# Reshaping a minibinder against a MarR regulator

The surface this binder covers is mostly helical, with methionines and a tyrosine set among polar side chains and a few arginines. It belongs to a MarR family transcriptional regulator from Paenibacillus. Every structure and every effect on binding described here is computed, not measured.

The target: MPTLASRFQRSVTLLNRLFGSEIMERLSFQVTGTQMYMLHYIRESGKCRLTELAEKLDVKPSAVTVMIDRLQKAGFVARTNDTADRRVIFVELTADGNDILKKAQQMREEIIGSYLSNFDAEEARIATEVLERMVELAQQSQTK

The starting binder, a 66-residue minibinder: SEAEDFMMSYVMYRVDKAERNGFDLSDFDDAEAAIILAILRYYARRGNPEAQRKLRLFLRYLRRRR

Predicted complex (target, then binder):
Amino acid sequence: MPTLASRFQRSVTLLNRLFGSEIMERLSFQVTGTQMYMLHYIRESGKCRLTELAEKLDVKPSAVTVMIDRLQKAGFVARTNDTADRRVIFVELTADGNDILKKAQQMREEIIGSYLSNFDAEEARIATEVLERMVELAQQSQTK
Amino acid sequence: SEAEDFMMSYVMYRVDKAERNGFDLSDFDDAEAAIILAILRYYARRGNPEAQRKLRLFLRYLRRRR
Repeated sequence: MPTLASRFQRSVTLLNRLFGSEIMERLSFQVTGTQMYMLHYIRESGKCRLTELAEKLDVKPSAVTVMIDRLQKAGFVARTNDTADRRVIFVELTADGNDILKKAQQMREEIIGSYLSNFDAEEARIATEVLERMVELAQQSQTK
Repeated sequence: SEAEDFMMSYVMYRVDKAERNGFDLSDFDDAEAAIILAILRYYARRGNPEAQRKLRLFLRYLRRRR
């Protein structure tokens, strides 16, 4: 018999994957999953050097350059040269780059909300609060 | 961060579709394949069993492309 813990782990893992798949099904003609990953990473880094991005992703600069060119052509990132050293290239999100990440977040909330609506409001609230409490307990053990 | 873990599901969407269809040699160009490989390695090293399985399949696909 699978334990409650193993059933919980499996369910959380599967839900995350299924939600991500559903979001990408709707966005795939606008942006790829690897592009979404890179946009998220650039947003978290802020304005950053292309070489720094390649180092943190553990990928050759040539591959990052190709992908940045595609993101720039799609209007999601801007790149600029450093005025002091023209070999230094900075990248950052445009308004459209931030907007596609916001769109994905909004879609995620809508999809999750639609699944929650299949339950009584009290049932959905309790389930959500249990998950939030588990997050708090896990964060306490990390933060001290 | 936890956001990076959730982002893996977005990356896996097209890899999952390619896997179901048997991986076409034209599914990914070299630049995208390099990024996907790096992401799979990152999560596989951190114990993600889906990433570990996908990494093995993706490496086999890359060898076929040669």

At the start, the binder's first helix lies along the target from N16 to E25 and also reaches Y37 and H40. Its second helix rests on the target's T34, Y37 and the stretch from V59 to M67. Each mutant is built on the running best and compared with it.

## 1. F6I/R14Q

How does binding shift, if at all, with F6I/R14Q? It is predicted to shift upward. Both replacements sit in the binder's first helix. F6 lies against the target's N16, I23 and R108, while the smaller isoleucine keeps only R108. R14 hardly reaches the target's T32, but glutamine hydrogen-bonds to the backbone of G33 and T34 and makes a further bond to T34.

Nearby, the binder's Y10 picks up the target's G33 and H40, and the binder's E32 moves its hydrogen bond from T34 to T32. A neutral amide suits exposed backbone and is a plausible source of the gain, though neither replacement is tested alone. Both carry forward.

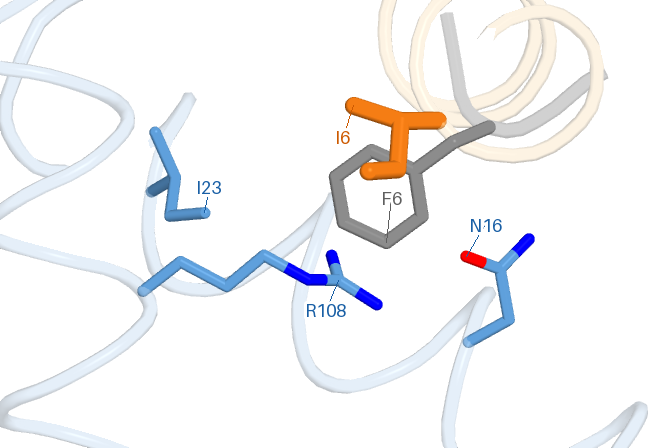
F6I beside the target's N16, I23 and R108, with the old side chain gray, the new one orange and target residues blue. These views use one predicted model apiece and draw its polar contacts as dashes; only those that persist from model to model count as bonds in the text.

## 2. D5K/E50Q

Does D5K/E50Q enhance binding? No, predicted binding is essentially unaltered. Position 5, in the first helix, bonds to the target's N16 through backbone, which may be why reversing its charge is tolerated. In the third helix, Q50 still leans on the target's R17 but loses the glutamate's salt bridge, which therefore looks dispensable. The running best stays.

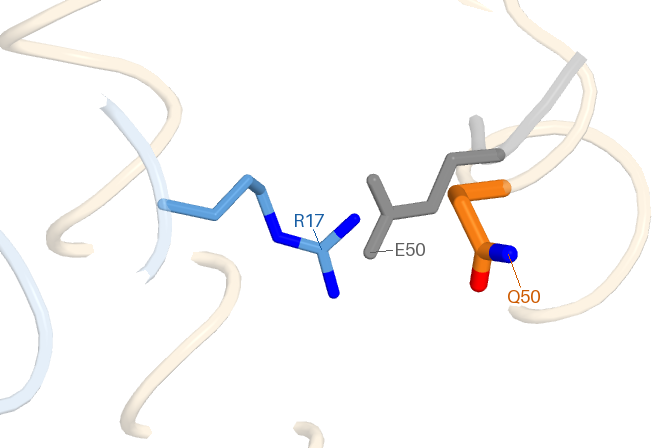
E50Q next to the target's R17.

## 3. M7A/M8F

Is M7A/M8F likely to harm binding? No, it is predicted to help. Alanine at position 7 touches the target's Y37 and H40, as methionine did, and position 8 only brushes Y37 with either side chain. Alanine favors helices and has no flexible side chain to immobilize, but the contacts themselves do not explain the gain. The pair joins the running best.

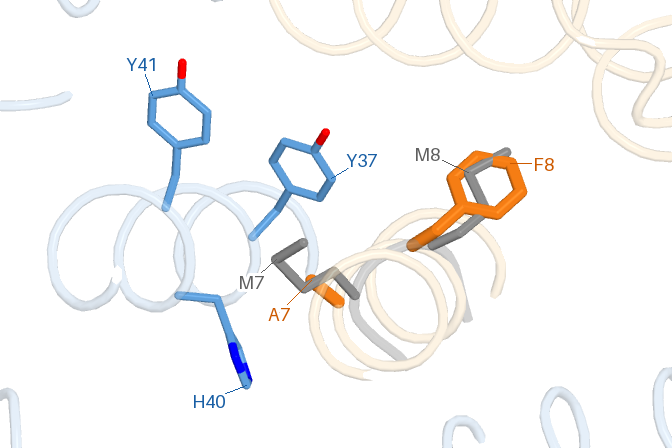
M7A/M8F with the target's Y37, H40 and Y41.

## 4. S9Q/E50D

How does S9Q/E50D fare against the running best? About equally, by prediction. In the first helix, Q9 keeps serine's contact with the target's N16 and extends to R17, while the shorter D50 preserves the salt bridge to R17. However, the binder's R53 comes close to that like-charged arginine, D5 loses its bond to N16, and Y10 leaves the target's H40. Gains and losses may cancel, and neither replacement is kept.

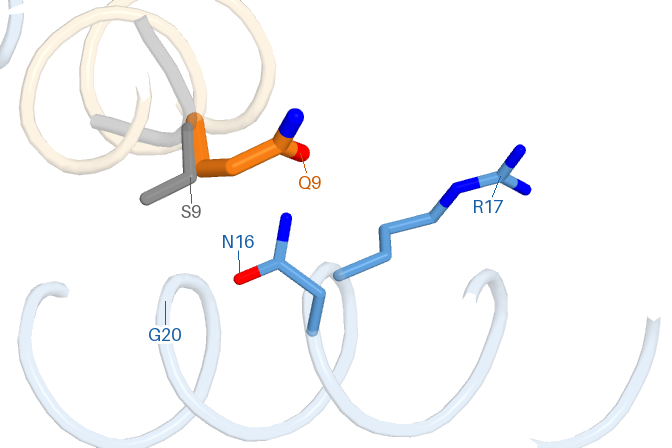
S9Q near the target's N16, R17 and G20.

## 5. M12A/R56P

After M12A/R56P, how well does the binder bind? Probably about as well as before, according to the prediction. Alanine at position 12 still meets the target's R17, so methionine's length seems unnecessary. Position 56 has no lasting target contact with either residue. Proline can disrupt a helix, here the binder's third, but no cost shows. The running best is unchanged.

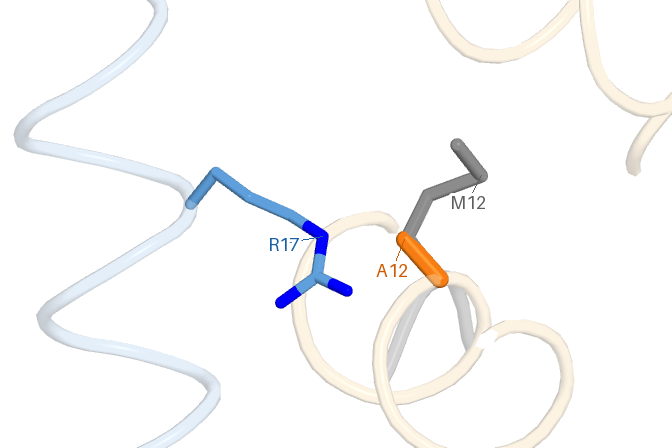
M12A against the target's R17.

## 6. A3E/D5Q

So if we introduce A3E/D5Q, does binding go down? No, it is predicted to hold steady. Near the start of the first helix, A3 only grazes the target's H40 and E44. Glutamate hydrogen-bonds to H40 and forms a salt bridge with the target's R43, but it also presses against the negative E44, which may offset those attractions. Q5 retains the backbone bond to N16. The pair is left behind.

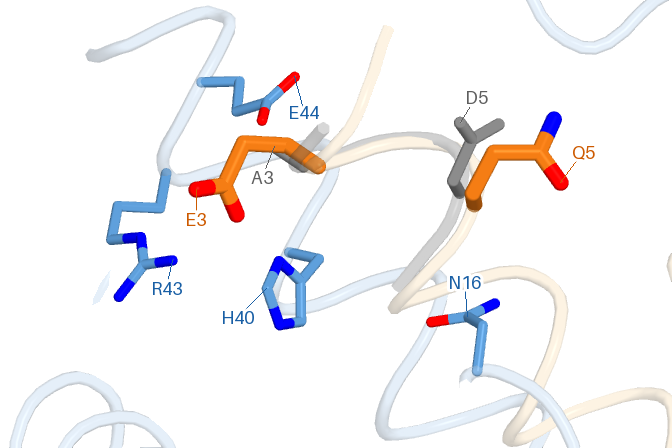
A3E/D5Q with the target's N16, H40, R43 and E44.

## 7. Y13D/E32D

Which way does Y13D/E32D shift binding, if at all? In the model, it doesn't shift appreciably. The binder's Y13 covers the target's S21, M24 and E25 and hydrogen-bonds to E25. Aspartate reaches only S21, bonding to it, while the binder's K17 pairs with E25.

In the second helix, D32 gives up glutamate's bond to the target's T32 and its packing against T34 and M67 for a salt bridge with R70. New polar contacts may make up for the lost ones. Neither replacement is kept.

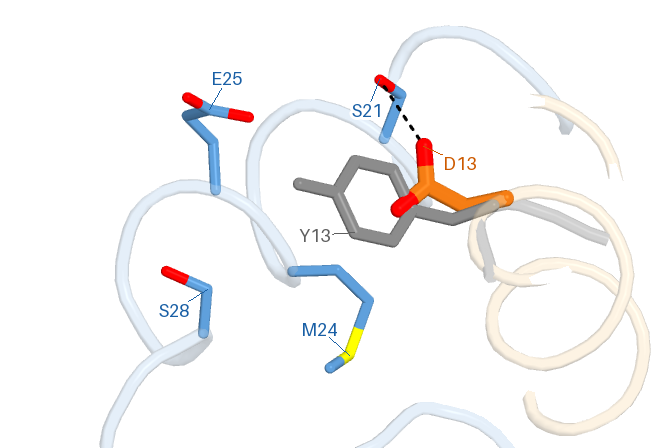
Y13D facing the target's S21, M24, E25 and S28.

## 8. I39M/Y43F

Does I39M/Y43F improve binding? No, computed binding stays about level. Both second-helix positions face the target's Y37. Methionine sits against it as isoleucine does, and position 43 makes only glancing contact with or without its hydroxyl. These conservative replacements seem to offer the ring much the same surface, and the running best stands.

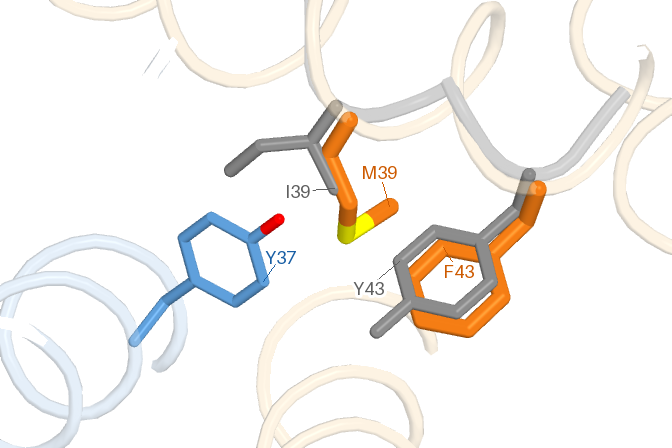
I39M/Y43F around the target's Y37.

## 9. L25P/Y43H

Is L25P/Y43H likely to be harmful? No, the prediction is that it is beneficial. The binder's Y43 scarcely meets the target's Y37, whereas histidine, with its ring nitrogens, hydrogen-bonds to it. Position 25 lies in a binder loop and has no persistent target contact before or after, though proline could stiffen that loop. Either replacement might be responsible, and both carry forward.

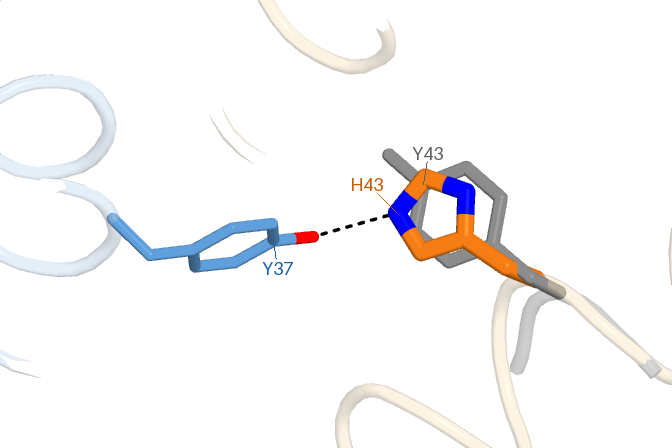
Y43H beside the target's Y37.

## 10. D5Q/E32F

How does D5Q/E32F compare with the running best? It is predicted to fare worse. Q5 keeps the backbone bond to the target's N16. The binder's F32 spreads across the target's T32, T34, Q35, M67 and R70, but cannot make glutamate's hydrogen bond to T32. The binder's I35 also moves from V59 to M67.

Since D5Q is tolerated in mutant 6, phenylalanine is the likelier cause. This largely polar spot beside an arginine seems to prefer an acid to broader hydrophobic contact. The mutant is dropped.

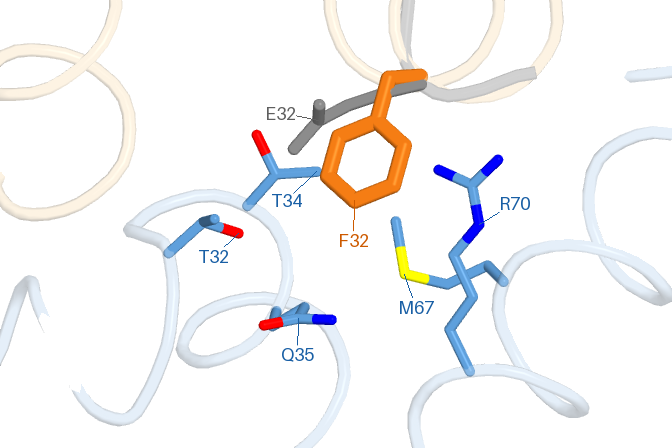
E32F among the target's T32, T34, Q35, M67 and R70.

## 11. A3M/H43F

With A3M/H43F in place, how well does the binder bind? It is expected to bind about as well as before. M3 merely skims the target's H40, R43 and E44. The binder's F43 replaces histidine's hydrogen bond to Y37 with packing against it. The bond thus appears replaceable, a reason not to credit it alone for mutant 9. The running best keeps A3 and H43.

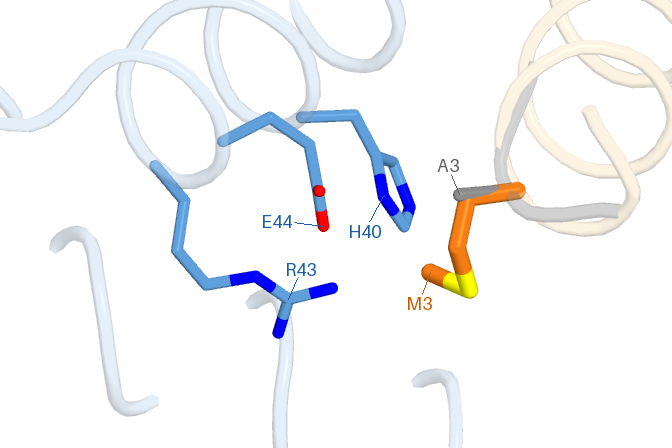
A3M near the target's H40, R43 and E44.

## 12. M12W/I35F

If we make M12W/I35F, does binding drop? No, it holds steady in the model. W12 rests on the target's R17, as methionine does. In the second helix, I35 nestles against the target's T34, M38, V59 and A63. Phenylalanine keeps T34 and M38 and trades the others for L53, L57, V64 and M67.

This hydrophobic patch evidently has room for a ring, but the binder also loses its D16 salt bridge to R17, its A31 contact with A63 and its E32 bond to T32. Those losses may balance the wider packing. Neither replacement is adopted.

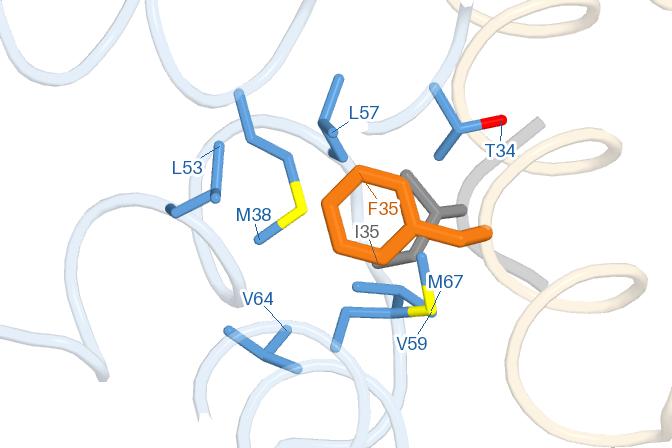
I35F with the target's T34, M38, L53, L57, V59, V64 and M67.

## 13. Y10K/A38L

What shift in binding, if any, comes with Y10K/A38L? The predicted shift is sharply downward. The binder's Y10 lies across the target's G20, I23, M24, G33, M36 and H40. Lysine retains just M24 and G33, adding T32 and a hydrogen bond to the backbone of V31. The binder's D5, A7 and S9 lose contacts too.

In the second helix, L38 settles against the target's L57 and V59, which alanine only approaches. Exchanging a broad ring for a thin, charged chain on a mostly nonpolar surface probably does much of the damage, though leucine may contribute. The mutant is discarded.

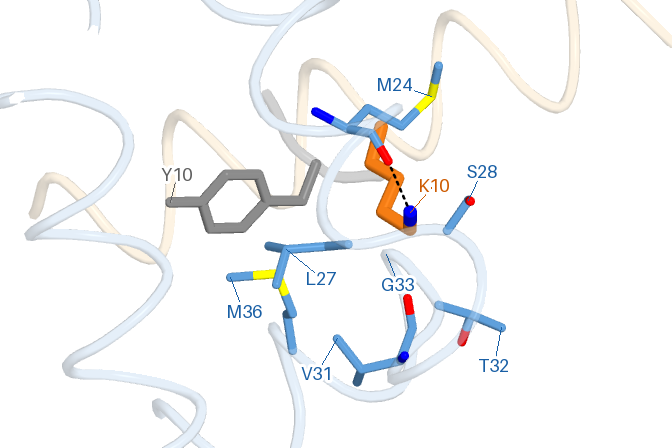
Y10K with the target's M24, L27, S28, V31, T32, G33 and M36.

## 14. D5E/E50D

Does D5E/E50D strengthen binding? No, it is predicted to make little difference. Both replacements preserve negative charge. The binder's E5 keeps the backbone bond to the target's N16, and D50 keeps the salt bridge to R17 while no longer packing against it. Side-chain length seems unimportant at these positions, and the running best remains.

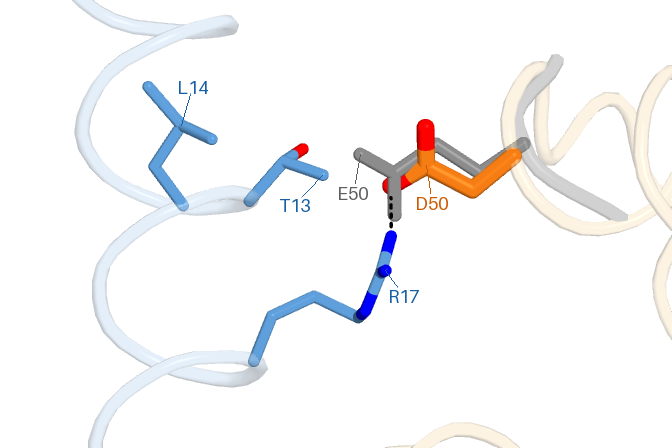
E50D near the target's T13, L14 and R17.

## 15. E32V/A38Y

Is E32V/A38Y likely to hurt binding? Yes, it is predicted to be harmful. The binder's V32 touches only the target's T34, giving up the bond to T32 and contact with M67. Y38 leans on the target's L57. Along the same helix, I35 slips from V59 to M67, I36 leaves T34, and H43 loses its bond to Y37.

Removing the acid at 32 again accompanies a decline, but the bulky tyrosine could also be displacing the helix. Neither is kept.

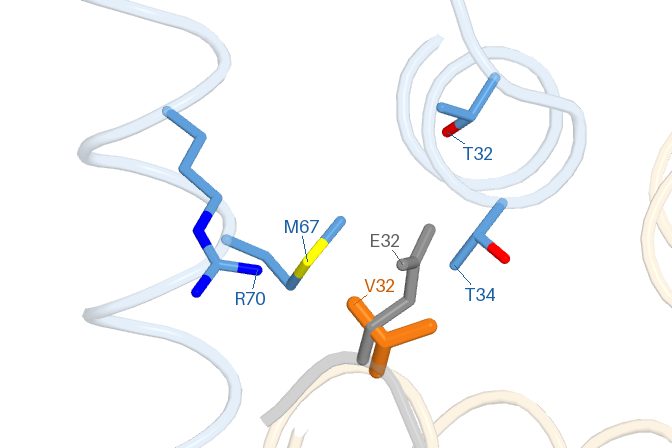
E32V by the target's T32, T34, M67 and R70.

## 16. I35K/H43Q

How does I35K/H43Q fare against the running best? Far worse, by prediction. The binder's K35 keeps the target's T34 and touches M67, but abandons M38, V59 and A63 and brings a positive charge near R70. The binder's Q14 also loses a bond to T34, and A31 leaves A63.

Q43 preserves the hydrogen bond to Y37, so suspicion falls mainly on lysine, which is poorly matched to a hydrophobic patch bordered by arginine. This pair is dropped.

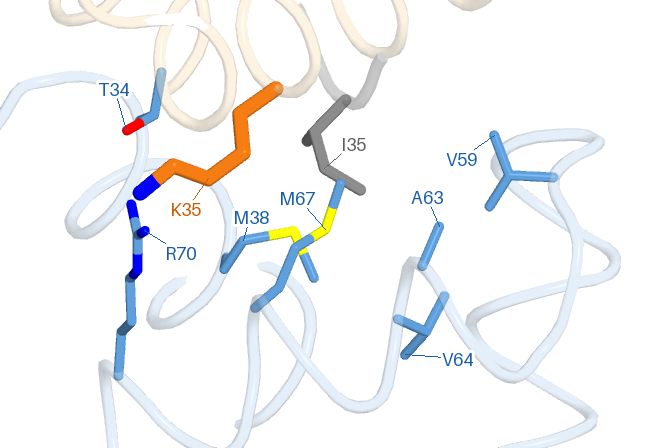
I35K with the target's T34, M38, V59, A63, V64, M67 and R70.

## What this target wants

The best design overall is mutant 9, which carries F6I/M7A/M8F/R14Q/L25P/Y43H. It is predicted to bind far better than the start, with a confidently modelled interface.

Its sequence: SEAEDIAFSYVMYQVDKAERNGFDPSDFDDAEAAIILAILRYHARRGNPEAQRKLRLFLRYLRRRR

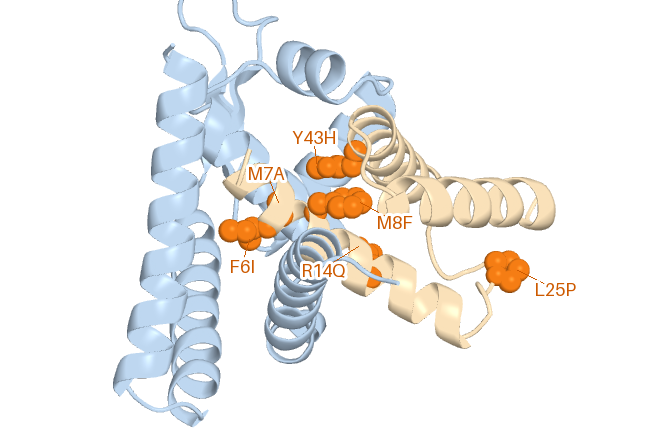
The final complex, with the target pale blue, the binder pale orange and side chains that differ from the start as orange spheres.

Because replacements come in pairs, lessons about single positions are inferences. The predictions favor two hydrophobic anchors on the binder: tyrosine at 10, over the target's I23, M24 and M36, and isoleucine or phenylalanine at 35, against M38 and its neighbors. Between these sites, they favor glutamine at 14 bonding to the target's G33 and T34, and an acid at 32 within reach of T32 or R70.

Around the target's Y37, alanine suffices at binder position 7, isoleucine or methionine serves at 39, and histidine or phenylalanine at 43. Binder positions 3, 5, 9, 12 and 50 look permissive, and extra contacts there bring no predicted gain.

The predictions argue most strongly against lysine at either anchor, and also against a hydrophobic residue at 32. Keeping position 38 small is the cautious choice, since both larger side chains tried there appear in mutants predicted to bind less well.